# A nanobody against a plasmid stabilization system protein

The starting design was a nanobody whose three binding loops all rested on the target, a plasmid stabilization system protein from Planctomycetota (possibly just one domain of it). All complexes here were modeled, and the binding outcomes are predictions drawn from them, not measurements.

Target sequence: MDERPFWFHPDASAEVLVAHDRYGEVTFKLAERFQDELERSRQTITRGPQVWPEYLYGTQRYLLKGFPYFIVYRAVPDRIEIIAVAHERQRPGYWADRTVS

Starting nanobody: QVKLEESGGGLVQAGGSLRLSCAASERRFNVMNSAWFRQAPGAEREFVAVIHWLGSSTYYADSVKGRFTISRDNAKVTVYLQMNNLKREDTAVYFCAVSLVNNPSLKPEDYDYWGQGTQVTVSS

Computed backbone of the complex, before any changes:
């Protein structure tokens, strides 16, 4: 059974870069663990995108294990749109404009 | 800013193999999509292959499918292009490129950072 591909909003891509850089300044291993958790999360979300909690503006959220980040996403028929890779301390819904296209 | 340096080019007989490497200066490279493009004299740059950093899915131009393999080594901050069964038509300067946008693209204009290129020449 085919799984839907991830599509990243450009600002979500930028958030991944910023987070990865930040962890890499601590250690290379920590940046690798962040990247590995993103990959694990991708696999988990694509297997069952509907099962994770509903969130703001028609999105769903998925908490990263071991990191203070969550993935904000929206499942559409042909892809899973990654709206934000949000730090838990950021204002809820700061990414709302990314859902209007 | 990501600085990219290609290596591994050279002269090879038709039917032979080469392995190109693209080493990056910044570990942020490991969370970017990496691609190889090539440009023959008098031609536009053409897509060869891309590897997505998340999930490691790959796409190839039809002309190289089955002969070329793109791969990456995050520990070495490097992407590779293994080129087998080389043909005269593969003669070109090969460029590695990376995109800040994490969606697939076959278009050169969607890539943000480029290497200087490495020459591959296939003789008969």
């Amino acid at each position: 059974m085919d799984e839907r591909p991830f599509w990243f909003h450009p600002d979500a891509s930028a958030e991944v870069l910023v987070a990865h850089d930040r962890y890499g300044e601590v250690t290379f291993k920590l940046a690798e663990r962040f990247q590995d958790e993103l990959e694990r999360s991708r696999q988990t979300i694509t297997r069952g995108p509907q099962v994770w909690p509903e969130y703001l503006y028609g999105t769903q959220r998925y908490l990263l294990k071991g990191f203070p980040y969550f993935i904000v996403y929206r499942a559409v028929p042909d892809r899973i749109e990654i709206i934000a890779v949000a730090h838990e301390r950021q204002r809820p819904g700061y990414w709302a404009d990314r859902t209007v296209s | 800013q990501v600085k990219l340096e290609e290596s591994g080019g050279g002269l090879v007989q038709a039917g032979g193999s080469l392995r190109l490497s693209c080493a990056a200066s910044e570990r942020r490279f490991n969370v970017m999509n990496s691609a190889w493009f090539r440009q023959a004299p008098g031609a536009e740059r053409e897509f060869v292959a891309v590897i997505h950093w998340l999930g490691s899915s790959t796409y190839y131009a039809d002309s190289v499918k089955g002969r070329f393999t793109i791969s990456r080594d995050n520990a070495k901050v490097t992407v590779y292009l293994q080129m087998n069964n080389l043909k005269r038509e593969d003669t070109a300067v090969y460029f590695c490129a990376v995109s800040l946008v994490n969606n697939p693209s076959l278009k050169p204009e969607d890539y943000d950072y480029w290497g200087q290129g490495t020459q591959v020449t296939v003789s008969s």

Numbering runs sequentially along each chain, without an antibody scheme. CDR1 lay along the target's helices: its Arg27 touched Phe28, Arg28 formed a salt bridge with Asp21, the Asn30 backbone hydrogen-bonded to Gln35, and Val31 and Met32 covered Val16, Leu17 and His20. In CDR2, Trp53 and Leu54 sat against a largely hydrophobic patch that included the target's Phe6, Phe8, Val16 and Leu38, while Gly55 bonded to its Glu39. From CDR3, Asn102 and Asn103 made hydrogen bonds to the target's Ser13 and Phe8, respectively.

Each step below altered the template, meaning the best design so far, and was compared with it.

## Contacts across the three loops

Grafting G55F onto the template greatly loosened its predicted grip on the target. The binder's Gly55 had hydrogen-bonded through its backbone to the target's Glu39, whereas the phenylalanine variant could not be placed reliably. Glycine needs little room and permits backbone angles that other residues resist, so an aromatic ring may have crowded or reshaped CDR2.

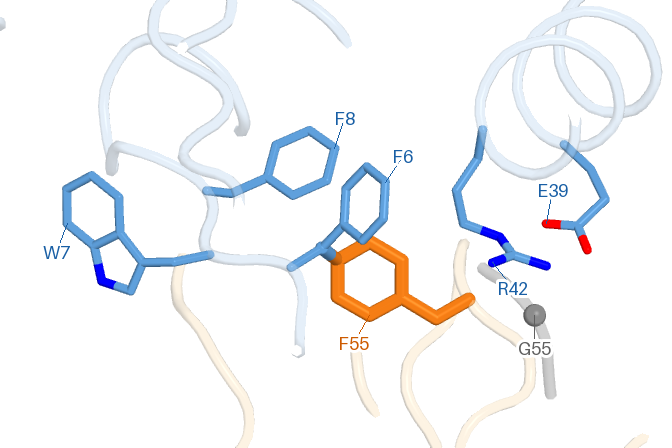
G55F near the target's Phe6, Glu39 and Arg42, with the old side chain gray, the new one orange and target residues blue. Only one of the repeated predictions is pictured each time, with dashes for its possible hydrogen bonds; the description keeps to bonds found in a majority of the models.

R27H, in CDR1, was likely a wash for predicted binding. Histidine leaned on the target's Phe28 as arginine had, although the binder's Asn102 lost its backbone hydrogen bond to the target's Ser13. This suggested that arginine's length and charge were not essential here. The template kept Arg27.

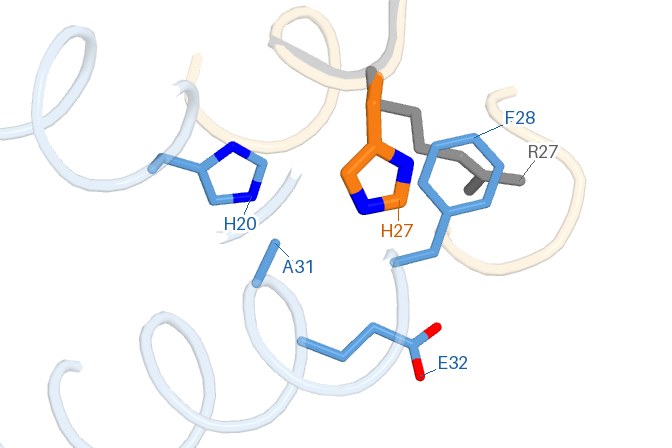
R27H beside the target's His20, Phe28 and Glu32.

The pair R27K+N103A was flagged as probably far looser than the template, according to the prediction. No dependable binding arrangement emerged. Lysine preserved the charge in CDR1, but alanine removed the CDR3 amide side chain that had touched the target's Trp7 and bonded to its Phe8 backbone. That loss was a plausible cause, though the two substitutions could not be judged separately.

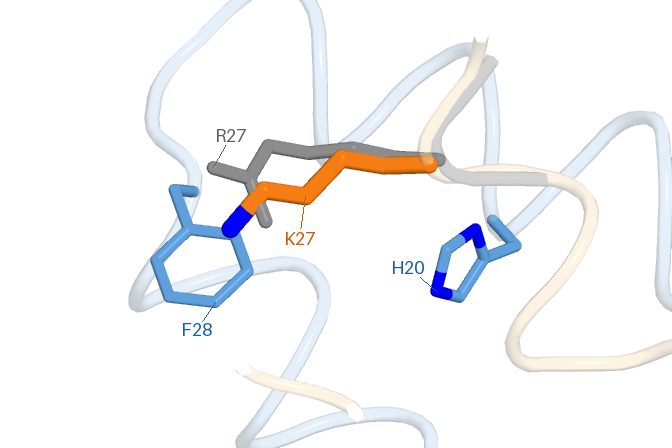
R27K, laid onto the earlier design's pose, near the target's His20 and Phe28.

N103Y on its own was predicted to impair binding severely. Where the binder's Asn103 had met the target's strand at Trp7 and Phe8, tyrosine left the placement of the whole nanobody uncertain. A short amide suits an exposed backbone group, while tyrosine's hydroxyl, at the far end of a rigid ring, probably could not reach the same spot.

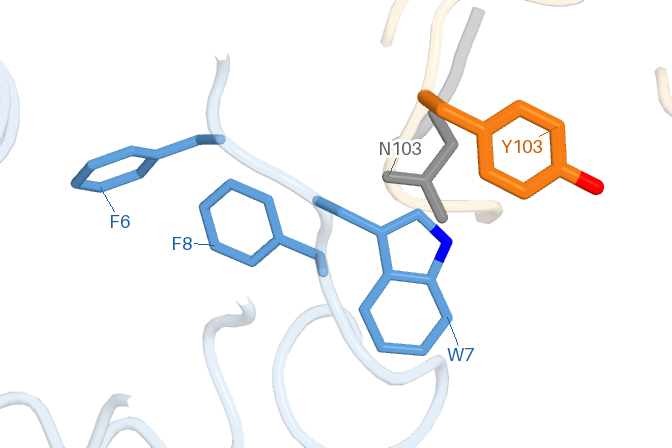
N103Y, laid onto the earlier design's pose, beside the target's Phe6, Trp7 and Phe8.

## CDR2 and the hydrophobic patch

Putting W53Y into the template sharply weakened its modeled hold. The binder's Trp53 had nestled against the target's Val16, Gln35 and Leu38, and with tyrosine the complex had no trustworthy geometry. Aromatic character alone was apparently not enough, perhaps because tyrosine offers a smaller nonpolar face and brings a hydroxyl into greasy surroundings.

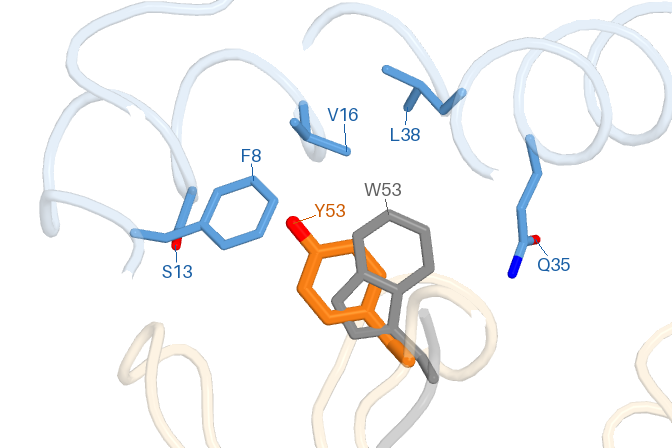
W53Y among the target's Phe8, Val16, Gln35 and Leu38.

L54G was likely a setback for predicted affinity. The binder's Leu54 had lain among the target's Phe6, Phe8, Leu38, Glu39 and Arg42, but glycine only grazed Glu39. Its neighbors adjusted: His52 reached the target's Phe6, and Trp53 traded Val16 for Glu39. The backbone hydrogen bonds from the binder's Asn30 and Gly55 also disappeared, suggesting that leucine both filled a hollow and steadied the surrounding contacts.

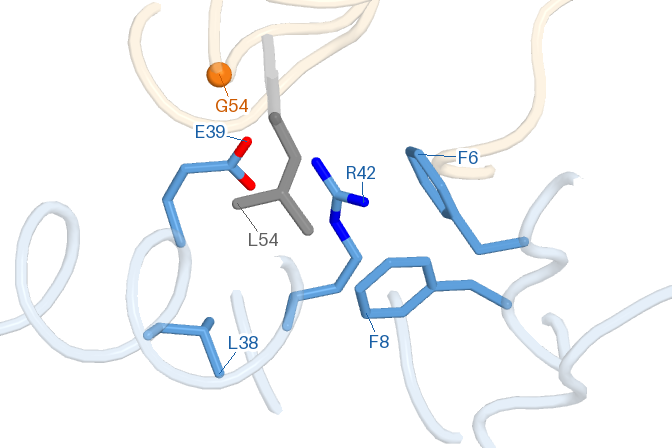
L54G facing the target's Phe6, Phe8, Leu38, Glu39 and Arg42.

L54I+S57D came out as probably tighter than the template in the modeling. Isoleucine kept all of leucine's partners, and the binder's His52 gained contact with the target's Phe6. Ser57 had no consistent partner, and its replacement, aspartate, only brushed the target's Pro5. Isoleucine's different branching may have fitted the patch better, or the added negative charge may have suited the target's Arg42, but neither substitution could be credited alone. Both were carried into the new template.

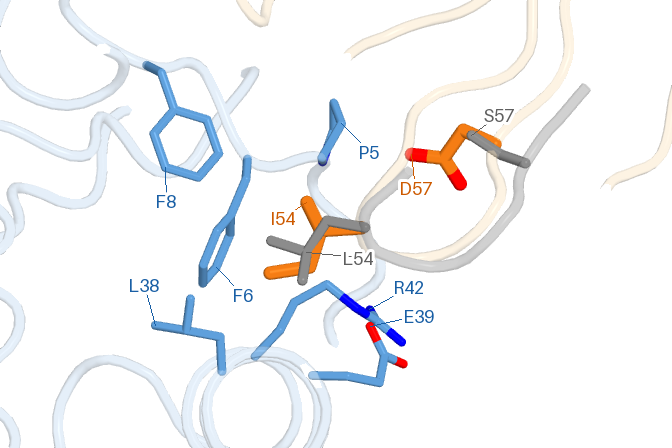
L54I+S57D near the target's Pro5, Phe6, Phe8, Leu38 and Arg42.

## From Phe28 across to the target's strand

R27I was predicted to improve binding. In the current template, the binder's Arg27 touched the target's Phe28 and also formed a salt bridge with Glu32. Isoleucine gave up that bridge, kept Phe28 and added the target's His20. Exposed salt bridges often contribute little because water competes for both charges, so a compact hydrophobic group against two rings may have been the better bargain. Ile27 joined the template.

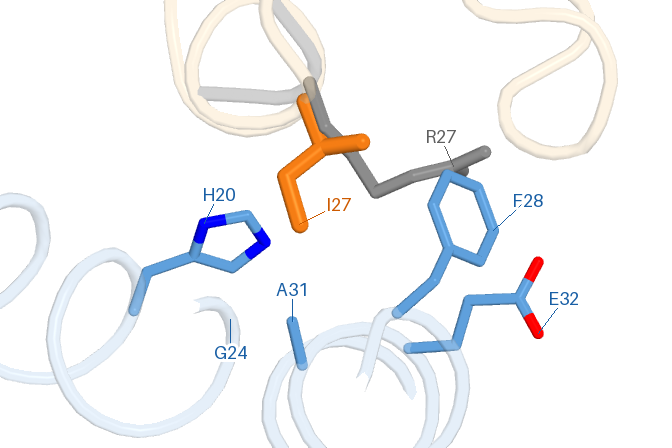
R27I near the target's His20, Phe28 and Glu32.

Grafting on W53H greatly reduced the template's computed grip. The binder's Trp53 had by now settled against the target's Phe8, Val16 and Leu38, all nonpolar, and the histidine variant found no convincing way to dock. Its small, polar ring was presumably a poor substitute for the broad indole.

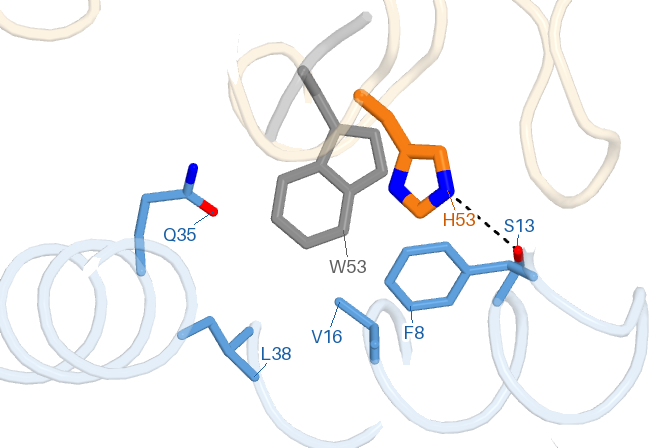
W53H among the target's Phe8, Val16 and Leu38.

W53L+L100T was likely a major setback, as predicted binding fell steeply. The template had Trp53 in the hydrophobic patch and Leu100, in CDR3, lightly touching the target's Ser13 and Leu17; the variant's position could not be established. Leucine is hydrophobic but lacks tryptophan's flat expanse, so the result agreed with the earlier substitutions at 53. The more polar Thr100 could also have contributed.

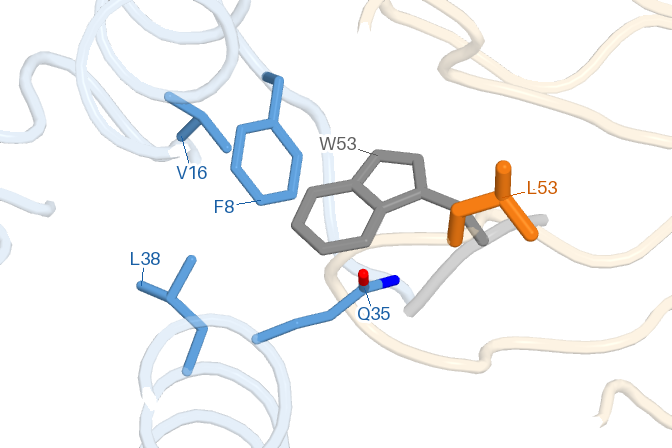
W53L near the target's Phe8, Val16, Gln35 and Leu38.

N103Y, now made on the updated template, was flagged by the prediction as probably much looser. This time the contacts could be compared. The binder's Asn103 had touched the target's Trp7 and Phe8 and hydrogen-bonded to the Phe8 backbone, whereas tyrosine retained only Trp7. Contact between aromatic side chains apparently could not make up for losing that hold on the strand.

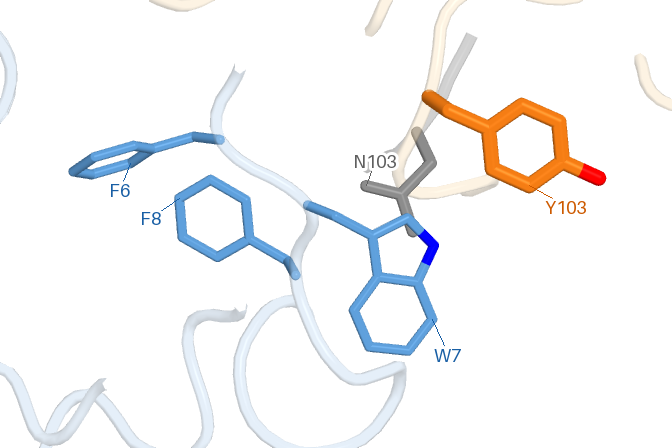
N103Y against the target's Phe6, Trp7 and Phe8.

S105I probably improved binding, going by the model. Neither serine nor isoleucine at this CDR3 position made lasting contact with the target, and the only addition was between the binder's Trp53 and the target's Gln35. The contacts did not really explain the gain, although an indirect effect on loop shape was conceivable. Ile105 was carried forward.

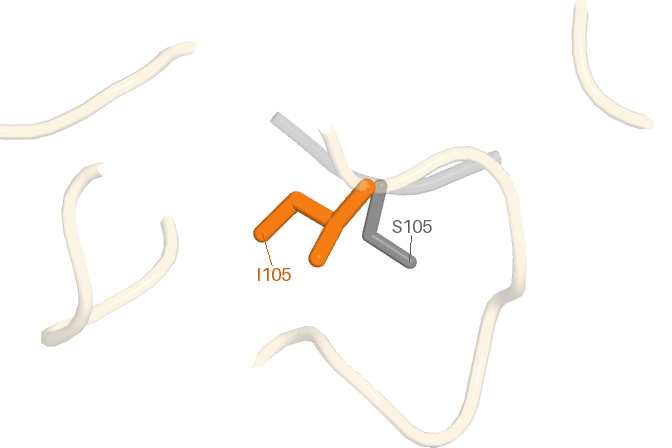
S105I, with no target residue close enough to be drawn.

## CDR1 and CDR2 along the helices

Restoring arginine with I27R loosened the template's predicted grip. The binder's residue 27 still touched the target's Phe28 but lost His20, and a new salt bridge between the binder's Asp57 and the target's Arg42 did not offset the change. This reversal supported the idea that isoleucine's contact with both rings mattered. Ile27 stayed.

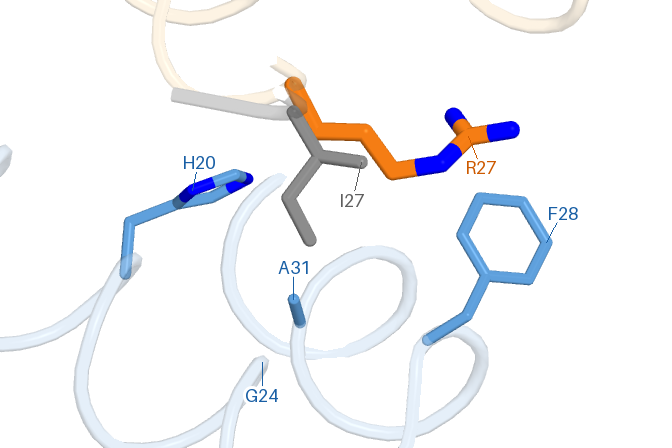
I27R near the target's His20, Gly24 and Phe28.

N30W was likely a large setback for modeled affinity. The binder's Asn30 had bonded to the target's Gln35 through its backbone, and the tryptophan variant gave no reliable complex. In principle any side chain might leave such a bond intact, but a backbone held so close to a helix may leave no space for an indole.

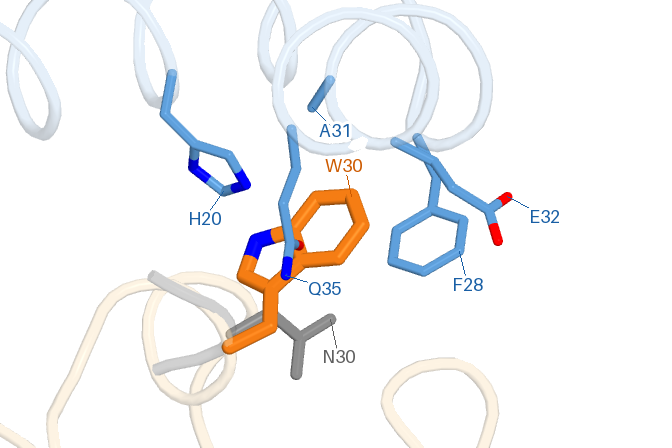
N30W beside the target's Phe28, Ala31, Glu32 and Gln35.

I27W was predicted to be far looser than the template. Tryptophan kept the target's Phe28 but exchanged His20 for Gly24. Hydrophobicity alone therefore did not seem to be what this CDR1 position needed. Arginine and histidine had also missed His20 at much less cost, so the bulk of the indole was probably an additional problem.

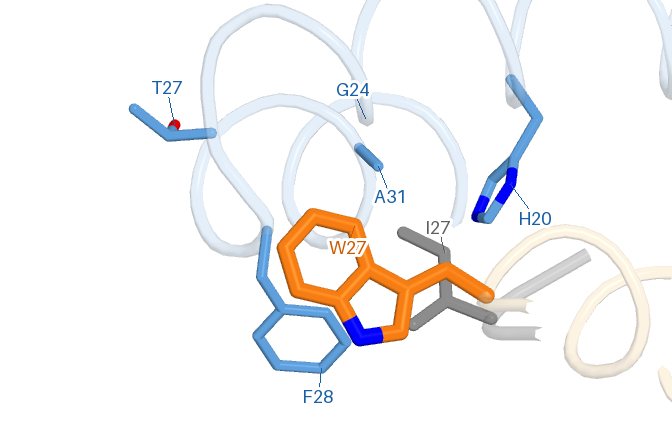
I27W near the target's His20, Gly24 and Phe28.

G55N probably impaired binding badly, by the model's estimate. Asparagine preserved the backbone hydrogen bond to the target's Glu39 and even touched Arg42. Elsewhere, however, the binder's Ile54 lost the target's Phe6, and its Arg28 lost the salt bridge to Asp21. Taken with G55F, this suggested that a side chain at 55 disturbed the seating of the nanobody, with effects reaching as far as CDR1.

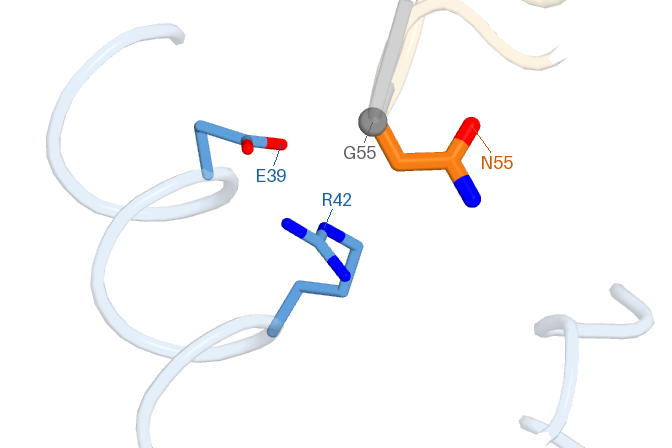
G55N beside the target's Glu39 and Arg42.

## The interface as a whole

The best design carried R27I+L54I+S57D+S105I. It was predicted to bind far better than the starting nanobody, and its interface was modeled with confidence.

Final nanobody: QVKLEESGGGLVQAGGSLRLSCAASEIRFNVMNSAWFRQAPGAEREFVAVIHWIGSDTYYADSVKGRFTISRDNAKVTVYLQMNNLKREDTAVYFCAVSLVNNPILKPEDYDYWGQGTQVTVSS

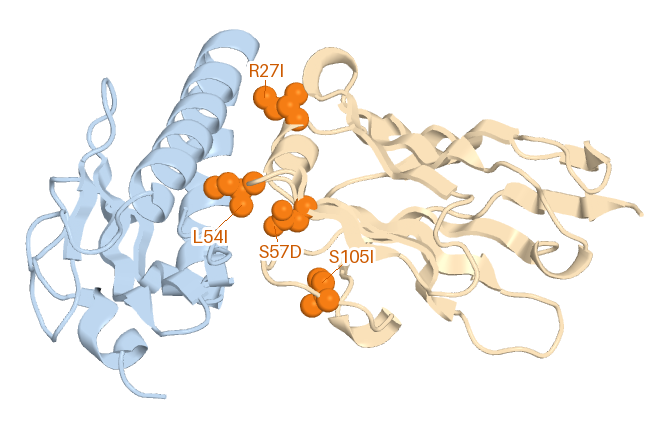
The whole final complex, with the target pale blue, the binder pale orange and the side chains that differ from the start as orange spheres.

The predictions favored a hydrophobic center in CDR2: tryptophan at binder position 53 against the target's Val16, Gln35 and Leu38, and a branched aliphatic residue at 54 against its Phe6, Phe8 and Leu38. They favored glycine at 55, with its backbone bonded to the target's Glu39. In CDR1 they preferred isoleucine at 27, spanning the target's His20 and Phe28, and asparagine over tryptophan at 30. In CDR3 they favored Asn103, whose short amide reached the target's Phe8 backbone. Ile105 helped for unclear reasons, and Asp57 was supported only together with Ile54.

Other contacts persisted without being tested by substitution: the binder's Arg28 with the target's Asp21, Val31 and Met32 on the helix bearing Val16 and Leu17, and Asn102 with Ser13.

The predictions argued against smaller side chains at 53, glycine at 54, added side chains at 55, and bulky aromatics at 27, 30 or 103. Overall, they favored closely fitted nonpolar side chains bordered by backbone hydrogen bonds, over extra bulk or an extra salt bridge.